# Designing a minibinder for an acyl carrier protein

An acidic protein surface poses a chemical problem. Its carboxylates are comfortable in water, and a binder that covers them must compensate for the water it displaces, while also fitting any nonpolar side chains that lie among them. The target here, an acyl carrier protein from Sporadotrichida, presented such a mixed surface to a helical minibinder of 93 residues. All structures and binding effects were predicted by computer rather than measured.

Target sequence: MVRHDGEYYADPMNVSERFIRLVALHDNVKDPSAVTLKSSFDQLHLNSLDISEILLAAEREFDLEISDDDCESFHSVNDVVEFLVRNFHTK

Starting binder sequence: KIKKLIEMVNKLKAFVDALSKDDDIGPDEADEIKEAKQFIKVIVKVIEKMLKEADDDDDDDDEDEKKKLKALKKALRKIYKELLRLLEKIKSR

In silico complex, binder last:
């Protein structure tokens, strides 16, 4: 869902929707509609390699760098969204 | 068993390090990278199965083995990410 107010980079809901889309579009996600903020990568049957592919796509989408240490800290969709909201504004 | 996994990870690391230093990588290297990606997927599945089996065992020695397996999986993830970046570099040419 896209917000009407156009606060594109500061809006946590917009960040959530964009990242959820990246996860849902990943080849190994069988049910794109099941992807929510509460989804863990384990629940989605995504291994560490799948997560690495998704996070590389997120770096491109949000024009930011995600360190290897940060990548290791992410267990759920929400974990990544929180990181993106904190870091996307610095551009 | 873990020794064999360590050897495979070390070979993969040497492979990616060599490609990272090579300024002239092209389609032949892209094919090699795709093969390495598939090999990593297989190894990670083996490690994940070994970690699940170690969790089902009450043996205290399993904690050191689990540490080594987790370190190997972390190393493989880093190698996998670098292989993806190298493929992007080749495609962008």
């Amino acid at each position: 869902m896209v917000r009407h107010d156009g606060e594109y980079y500061a809006d946590p809901m917009n960040v959530s929707e964009r990242f959820i889309r990246l996860v849902a579009l990943h080849d190994n996600v069988k049910d794109p509609s099941a992807v929510t903020l509460k989804s863990s990568f384990d629940q989605l049957h995504l291994n560490s390699l799948d997560i690495s592919e998704i996070l590389l796509a997120a770096e491109r989408e949000f024009d930011l760098e995600i360190s290897d240490d940060d990548c290791e800290s992410f267990h759920s969709v929400n974990d990544v969204v929180e990181f993106l909201v904190r870091n996307f504004h610095t551009k | 068993k873990i020794k064999k996994l360590i050897e495979m990870v070390n070979k993969l690391k040497a492979f990616v390090d060599a490609l990272s230093k090579d300024d002239d990588i092209g389609p032949d290297e892209a094919d090699e990278i795709k093969e390495a990606k598939q090999f990593i997927k297989v190894i990670v599945k083996v490690i994940e199965k070994m970690l699940k089996e170690a969790d089902d065992d009450d043996d205290d020695d399993d904690e050191d083995e689990k540490k080594k397996l987790k370190a190997l999986k972390k190393a493989l993830r880093k190698i996998y990410k670098e292989l993806l970046r190298l493929l992007e570099k080749i495609k962008s040419r």

The target's site was mostly helical, with Leu49, Leu55 and Leu56 among the acids Glu53, Glu59, Asp68, Asp69 and Glu72. At the start, Ile40, Lys41 and Val44 of the binder's second helix rested on target Leu49. On its third helix, Tyr80 and Leu84 covered the area around target Glu53, Arg77 and Lys78 touched Cys71 and Asp68, and Lys81, Arg85 and Glu88 formed salt bridges with Asp68, Glu59 and Arg60, respectively.

Each trial mutated the running best and was compared with it. Mutated residues always belong to the binder, and their contact partners to the target.

## Trial 1

With arginine in place of Lys21, asparagine in place of Val44 and arginine in place of Lys78, predicted affinity was far higher, and this variant became the running best. Arg78 kept the lysine's contact with Asp68 and added salt bridges to Asp68 and Asp69, plausibly because its broad guanidinium group can span neighboring carboxylates. Asn44 lay against Leu49 as valine had, and position 21 stayed off the interface. Binder Lys81 also gained a bridge to Glu59, so the benefit could not be assigned to one change.

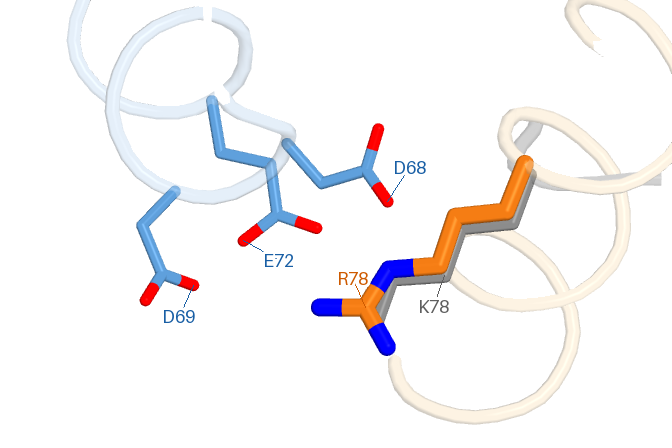
Arginine in place of Lys78 near target Asp68, Asp69 and Glu72, with the old side chain gray, the new one orange and target residues blue. These views use one predicted model apiece and draw its polar contacts as dashes; only those that persist from model to model count as bonds in the text.

## Trial 2

Methionine in place of Lys81 and aspartate in place of Glu88 increased predicted affinity, and both were carried forward. Lys81 had bridged to Glu59 and hydrogen-bonded to the backbone of Ile66. Met81 instead settled against Ser52, Leu55 and Leu56, while binder Arg85 took over the backbone bond. Covering the leucines with a flexible, nonpolar chain probably helped, although the shorter Asp88, still paired with Arg60, may have contributed.

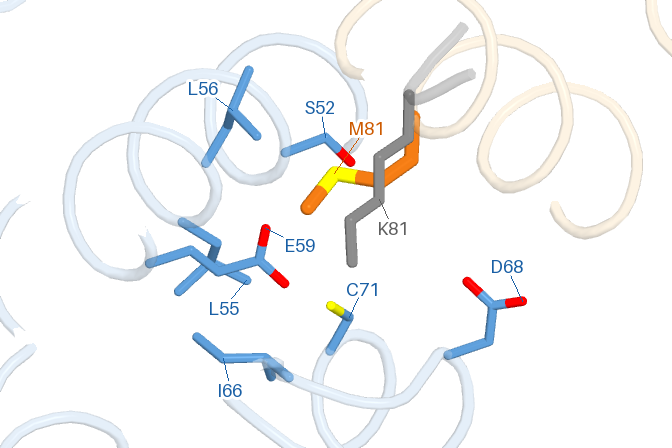
Methionine in place of Lys81, with target Ser52, Leu55, Leu56, Glu59 and Ile66.

## Trial 3

A variant with lysine in place of Arg78 and isoleucine in place of Leu84 ranked far lower and was dropped. Lys78 only grazed Asp68, losing the bridges that arginine now made to Asp69 and Glu72. Ile84 still met Glu53 and Leu56, but branching next to the backbone may have disturbed the fit: binder Met81 left Leu55, and Arg77 no longer lay against Ser48 and Glu72.

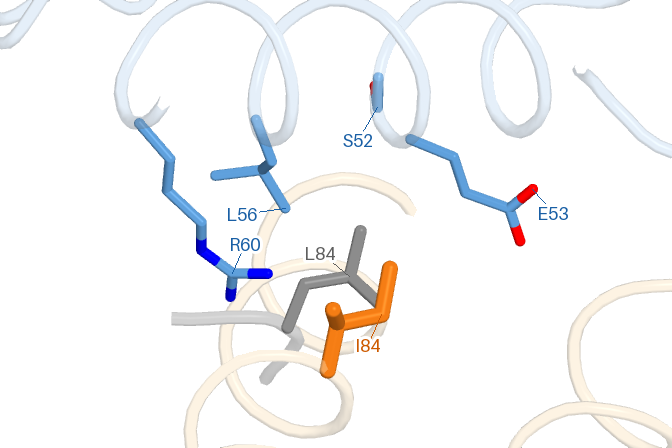
Isoleucine in place of Leu84, with target Ser52, Glu53, Leu56 and Arg60.

## Trial 4

Predicted affinity decreased sharply with glutamate in place of Arg77 and methionine in place of Arg85, so the running best stood. No reliable complex emerged. Arg77 had touched Ser48, hydrogen-bonded to Ser52 and bridged to Asp68 and Glu72, acids that would be expected to repel glutamate. Methionine could supply neither Arg85's bridge to Glu59 nor its bond to the Ile66 backbone.

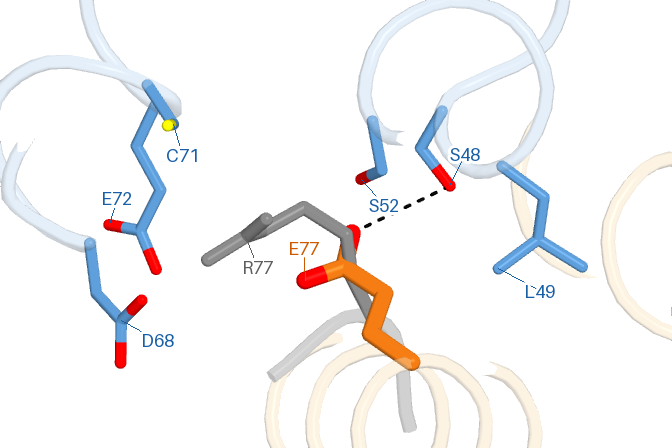
Glutamate in place of Arg77, with target Ser48, Ser52, Asp68 and Glu72.

## Trial 5

Alanine in place of Tyr80, leucine in place of Met81 and lysine in place of Arg85 gave far lower predicted affinity and were discarded. The binder's position became uncertain. Tyr80 had laid its ring against Leu49 and Glu53 and hydrogen-bonded to the latter, roles that a methyl group cannot fill. The more conservative mutations may also have upset the fit around Leu55 and Glu59.

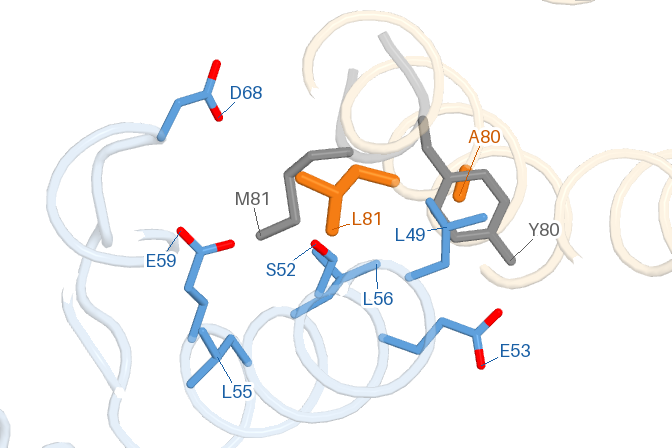
Leucine in place of Met81 and alanine in place of Tyr80, with target Leu49, Glu53, Leu55 and Leu56.

## Trial 6

With arginine in place of Lys37 and aspartate in place of Glu48, the design ranked lower and was not kept. Arg37 reached Glu53, a contact the lysine had lacked, while Asp48 lost a faint touch on Asn47 and binder Met81 slipped off Leu55. An added salt bridge did not guarantee a better design, perhaps because exposed charges already interact well with water.

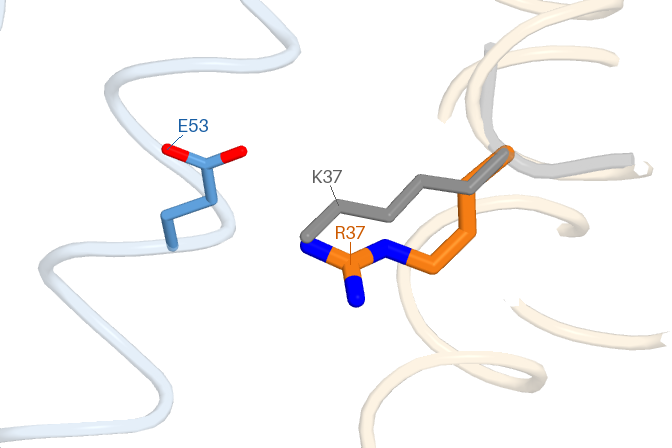
Arginine in place of Lys37, beside target Glu53.

## Trial 7

Proline in place of Lys74 and tyrosine in place of Arg77 caused a large decrease in predicted affinity, leaving the running best unchanged. The complex could not be modelled with confidence. Both original residues had touched Glu72, and tyrosine lacked the charge for Arg77's salt bridges. Proline, which has no backbone amide hydrogen, may also have distorted the third helix.

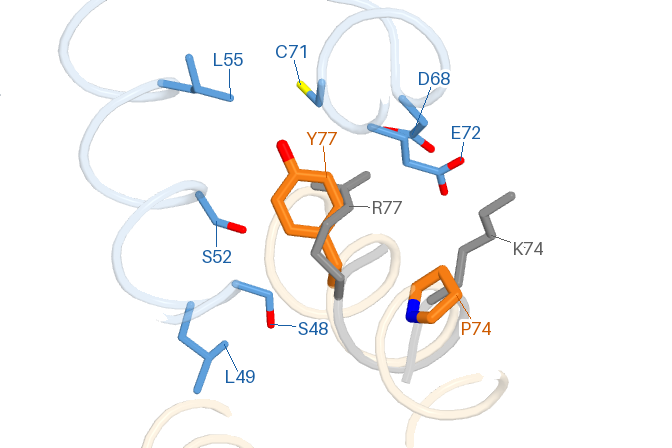
Tyrosine in place of Arg77 and proline in place of Lys74, with target Ser52, Asp68 and Glu72.

## Trial 8

With serine in place of Lys1 and leucine in place of Lys37, the design ranked higher and became the running best. Neither the terminal position nor position 37, on the second helix, held a lasting contact with the target before or after. The contacts therefore did not explain the gain.

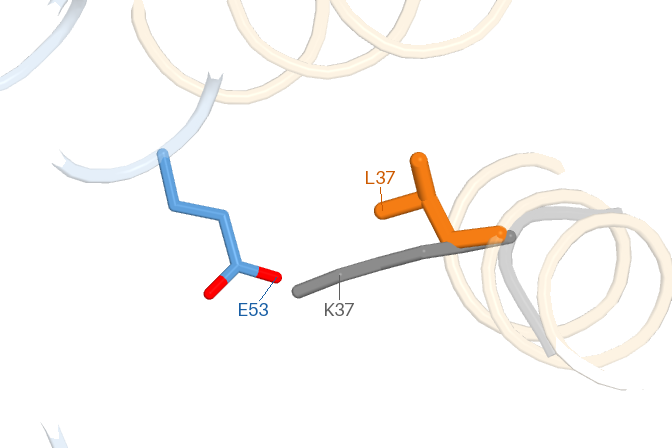
Leucine in place of Lys37, shown with target Glu53.

## Trial 9

Predicted affinity was much lower with arginine in place of Glu7 and methionine in place of Arg77, and neither was retained. Position 7 lay away from the interface. Met77 touched Ser48 and Cys71 but gave up the hydrogen bond to Ser52 and the bridges to Asp68 and Glu72. Binder Lys74 also lost a bridge to Glu72. Methionine seemed to fill the space without satisfying its polar groups.

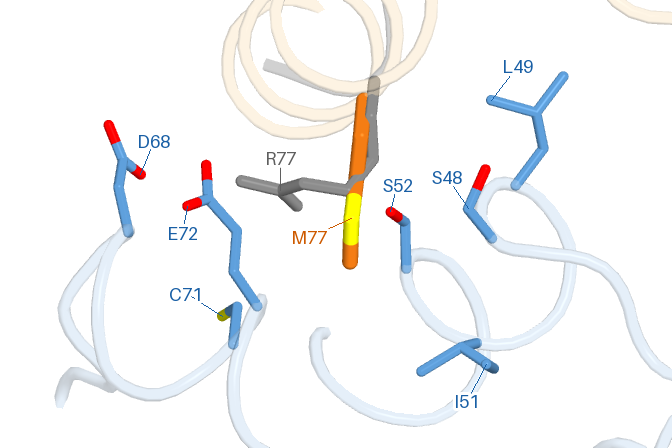
Methionine in place of Arg77, with target Ser48, Ser52, Asp68, Cys71 and Glu72.

## Trial 10

Tyrosine in place of Lys41, together with methionine in place of Arg77, ranked far lower and was set aside. No dependable binding arrangement was found. Lys41 had formed a salt bridge with Glu53, so the pair removed charged contacts from both the second and third helices, a likely reason for the decrease.

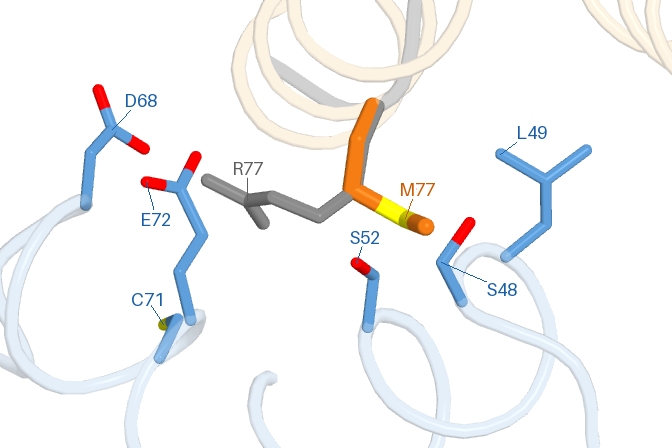
Methionine in place of Arg77, overlaid on the earlier design's pose, with target Ser48, Ser52, Asp68 and Glu72.

## Trial 11

Alanine in place of Asp56, glutamate in place of Asp57 and methionine in place of Arg77 decreased predicted affinity greatly, and the running best held. Positions 56 and 57 did not engage the target. Met77 again traded arginine's polar bonds for contact with Ser48 and Cys71, and binder Lys74 again lost its bridge. The same pattern with different accompanying mutations pointed to the loss of Arg77 as the cause.

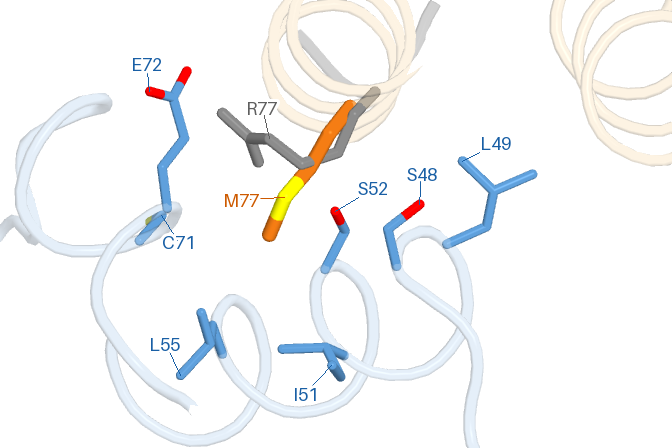
Methionine in place of Arg77, with target Ser48, Ser52, Cys71 and Glu72.

## Trial 12

With aspartate in place of Glu65, serine in place of Lys74 and valine in place of Asp88, predicted affinity was essentially unchanged, so the running best stayed. Position 65 made no lasting contact. Ser74 exchanged the salt bridge to Glu72 for a hydrogen bond, and Val88 exchanged the bridge to Arg60 for nonpolar contact with Leu56 and Arg60. These outer positions appeared tolerant, although a gain could have masked a loss.

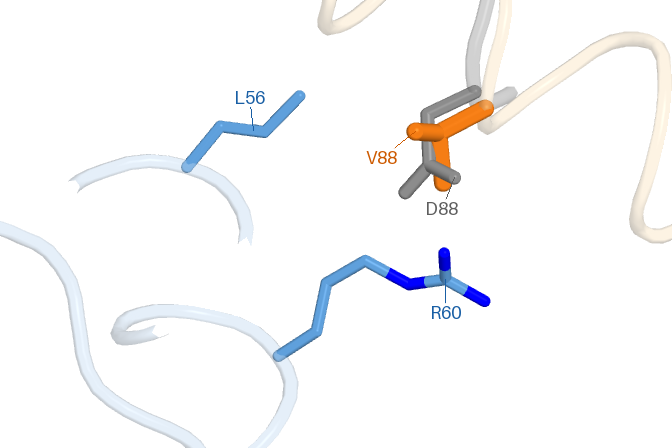
Valine in place of Asp88, with target Leu56 and Arg60.

## Trial 13

The variant with glutamine in place of Tyr80 and leucine in place of Met81 ranked much lower and was dropped. Its placement on the target was unreliable. Glutamine can hydrogen-bond but offers no ring to cover Leu49. Branched leucine may also have fitted poorly where Met81 now touched Ser52, Leu55, Leu56 and Cys71.

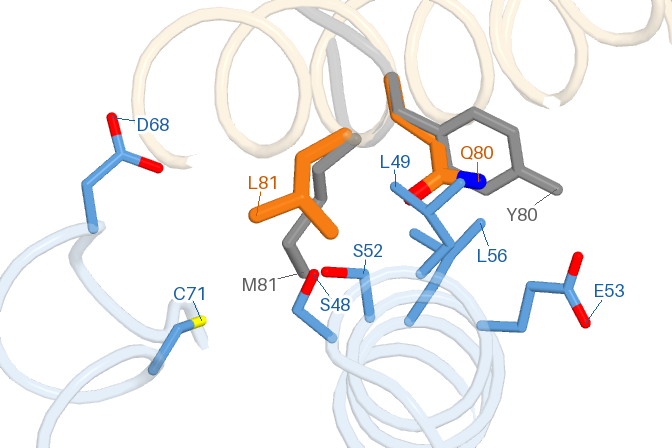
Leucine in place of Met81 and glutamine in place of Tyr80, overlaid on the earlier design's pose, with target Leu49, Ser52, Glu53 and Leu56.

## Trial 14

Lysine in place of Arg78 and phenylalanine in place of Met81 left the ranking about level, and the running best was retained. Lys78 touched Asp68 but lost the bridges to Asp69 and Glu72. Phe81 kept methionine's partners and extended to Glu59. The site evidently had room for a ring, whose broader contact may have offset the missing bridges.

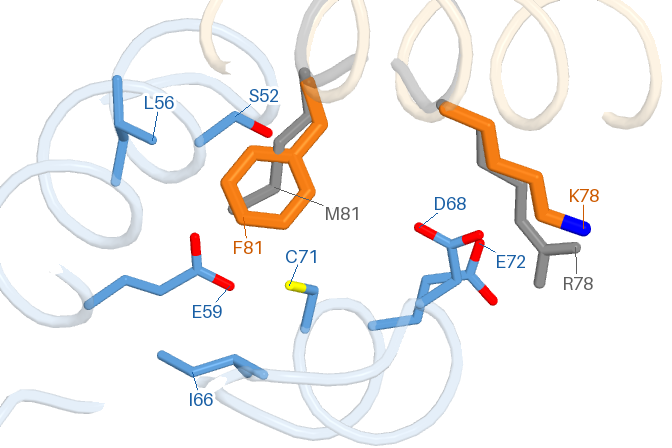
Phenylalanine in place of Met81 and lysine in place of Arg78, with target Ser52, Leu56, Glu59, Asp68 and Glu72.

## Trial 15

Predicted affinity decreased with aspartate in place of Lys4, isoleucine in place of Phe39 and lysine in place of Arg78, and none was kept. Only position 78 touched the target, and lysine again met Asp68 without bridging to Asp69 or Glu72. This suggested that positive charge alone was insufficient there, though the other mutations could have affected the binder's fold.

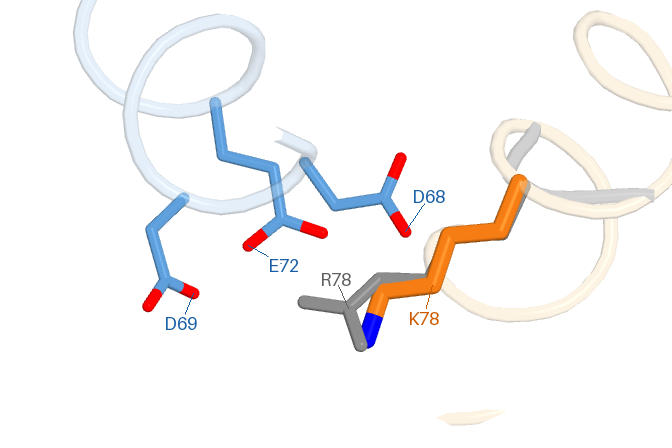
Lysine in place of Arg78, with target Asp68, Asp69 and Glu72.

## Trial 16

Glutamine in place of Met81 and tyrosine in place of Leu84 yielded far lower predicted affinity and were discarded. The model gave no trustworthy complex. Both original side chains had covered Leu56. Glutamine would bring a polar amide to the target's leucines, and tyrosine may have been too bulky for the space beside Glu53.

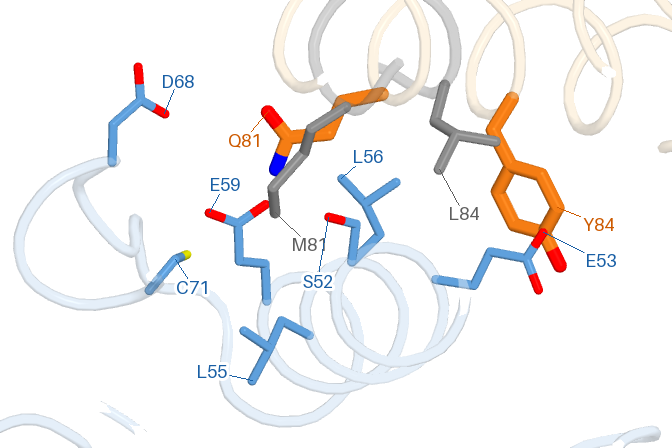
Glutamine in place of Met81 and tyrosine in place of Leu84, with target Ser52, Glu53, Leu55 and Leu56.

## Trial 17

With isoleucine in place of Lys73, alanine in place of Leu76 and leucine in place of Met81, the design ranked far lower and was not carried forward. Its docking was uncertain. Lys73 and Leu76 had only brushed Ser48 and Leu49, which cast suspicion on Leu81. Since methionine and phenylalanine both fitted there, leucine's shape was a possible problem, but it was never tested alone.

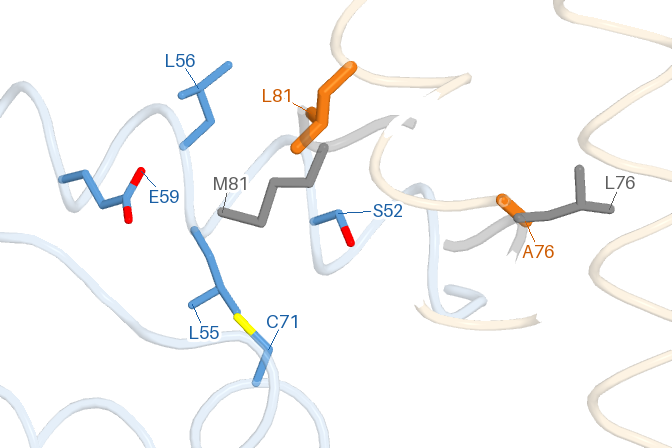
Leucine in place of Met81 and alanine in place of Leu76, with target Ser52, Leu55, Leu56 and Cys71.

## Trial 18

Tryptophan in place of Lys41 and asparagine in place of Arg78 lowered predicted affinity steeply, so the running best remained. Trp41 leaned on Leu49 at the expense of the bridge to Glu53, and Asn78 touched Asp68 without any salt bridge. Binder Arg77 also lost its bonds to Ser52 and Asp68. The added nonpolar surface apparently did not repay these losses.

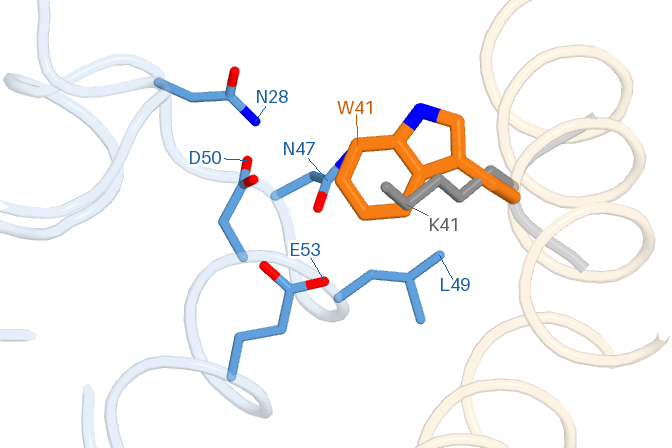
Tryptophan in place of Lys41, with target Asn47, Leu49 and Glu53.

## Trial 19

Predicted affinity was far lower with phenylalanine in place of Arg77 and lysine in place of Arg78, and the pair was dropped. Phe77 lay against Ser48, Ser52, Cys71 and Glu72, and Lys78 against Asp68, but neither kept the arginines' polar bonds. Close contact seemed a poor substitute for pairing with the acids.

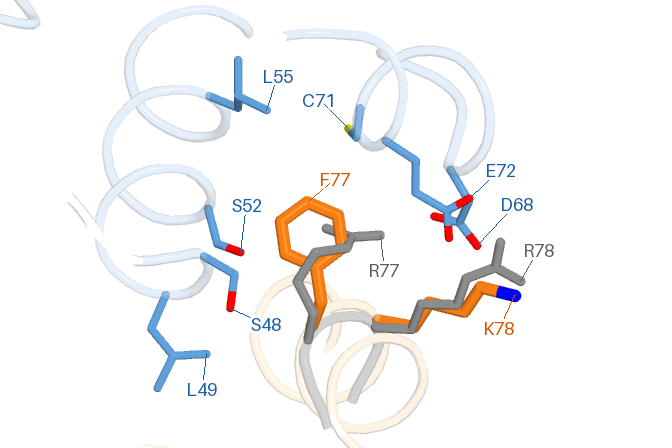
Phenylalanine in place of Arg77 and lysine in place of Arg78, with target Ser48, Ser52, Asp68, Cys71 and Glu72.

## What this target wants from a binder

The overall best came from trial 8 and also carried the mutations of trials 1 and 2. It ranked far higher than the start, with a confidently predicted interface.

Final binder sequence: SIKKLIEMVNKLKAFVDALSRDDDIGPDEADEIKEALQFIKVINKVIEKMLKEADDDDDDDDEDEKKKLKALKKALRRIYMELLRLLDKIKSR

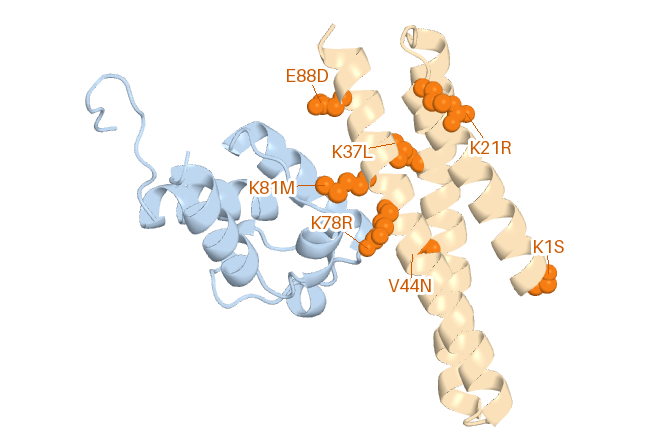
The final complex, with the target pale blue, the binder pale orange and side chains that differ from the start as orange spheres.

The predictions favored a third helix that matched each part of the site. Facing target Asp68, Asp69 and Glu72, they favored arginine at binder positions 77 and 78. Every variant lacking Arg77 ranked far lower, and lysine at 78 did not reproduce arginine's bridges.

Over target Leu49, Leu55 and Leu56, they favored Tyr80, with its hydrogen bond to Glu53, Leu84, and methionine or possibly phenylalanine at 81. Binder Ile40 and Asn44 helped cover Leu49, while Lys41 and Arg85 paired with Glu53 and Glu59. Positions 74 and 88 appeared more forgiving.

Because mutations came in groups, individual preferences remained inferences. On that basis, the predictions argued against neutral or acidic residues at 77, removing the ring at 80, leucine or glutamine at 81, reshaping Leu84, and trading Lys41 for an aromatic side chain.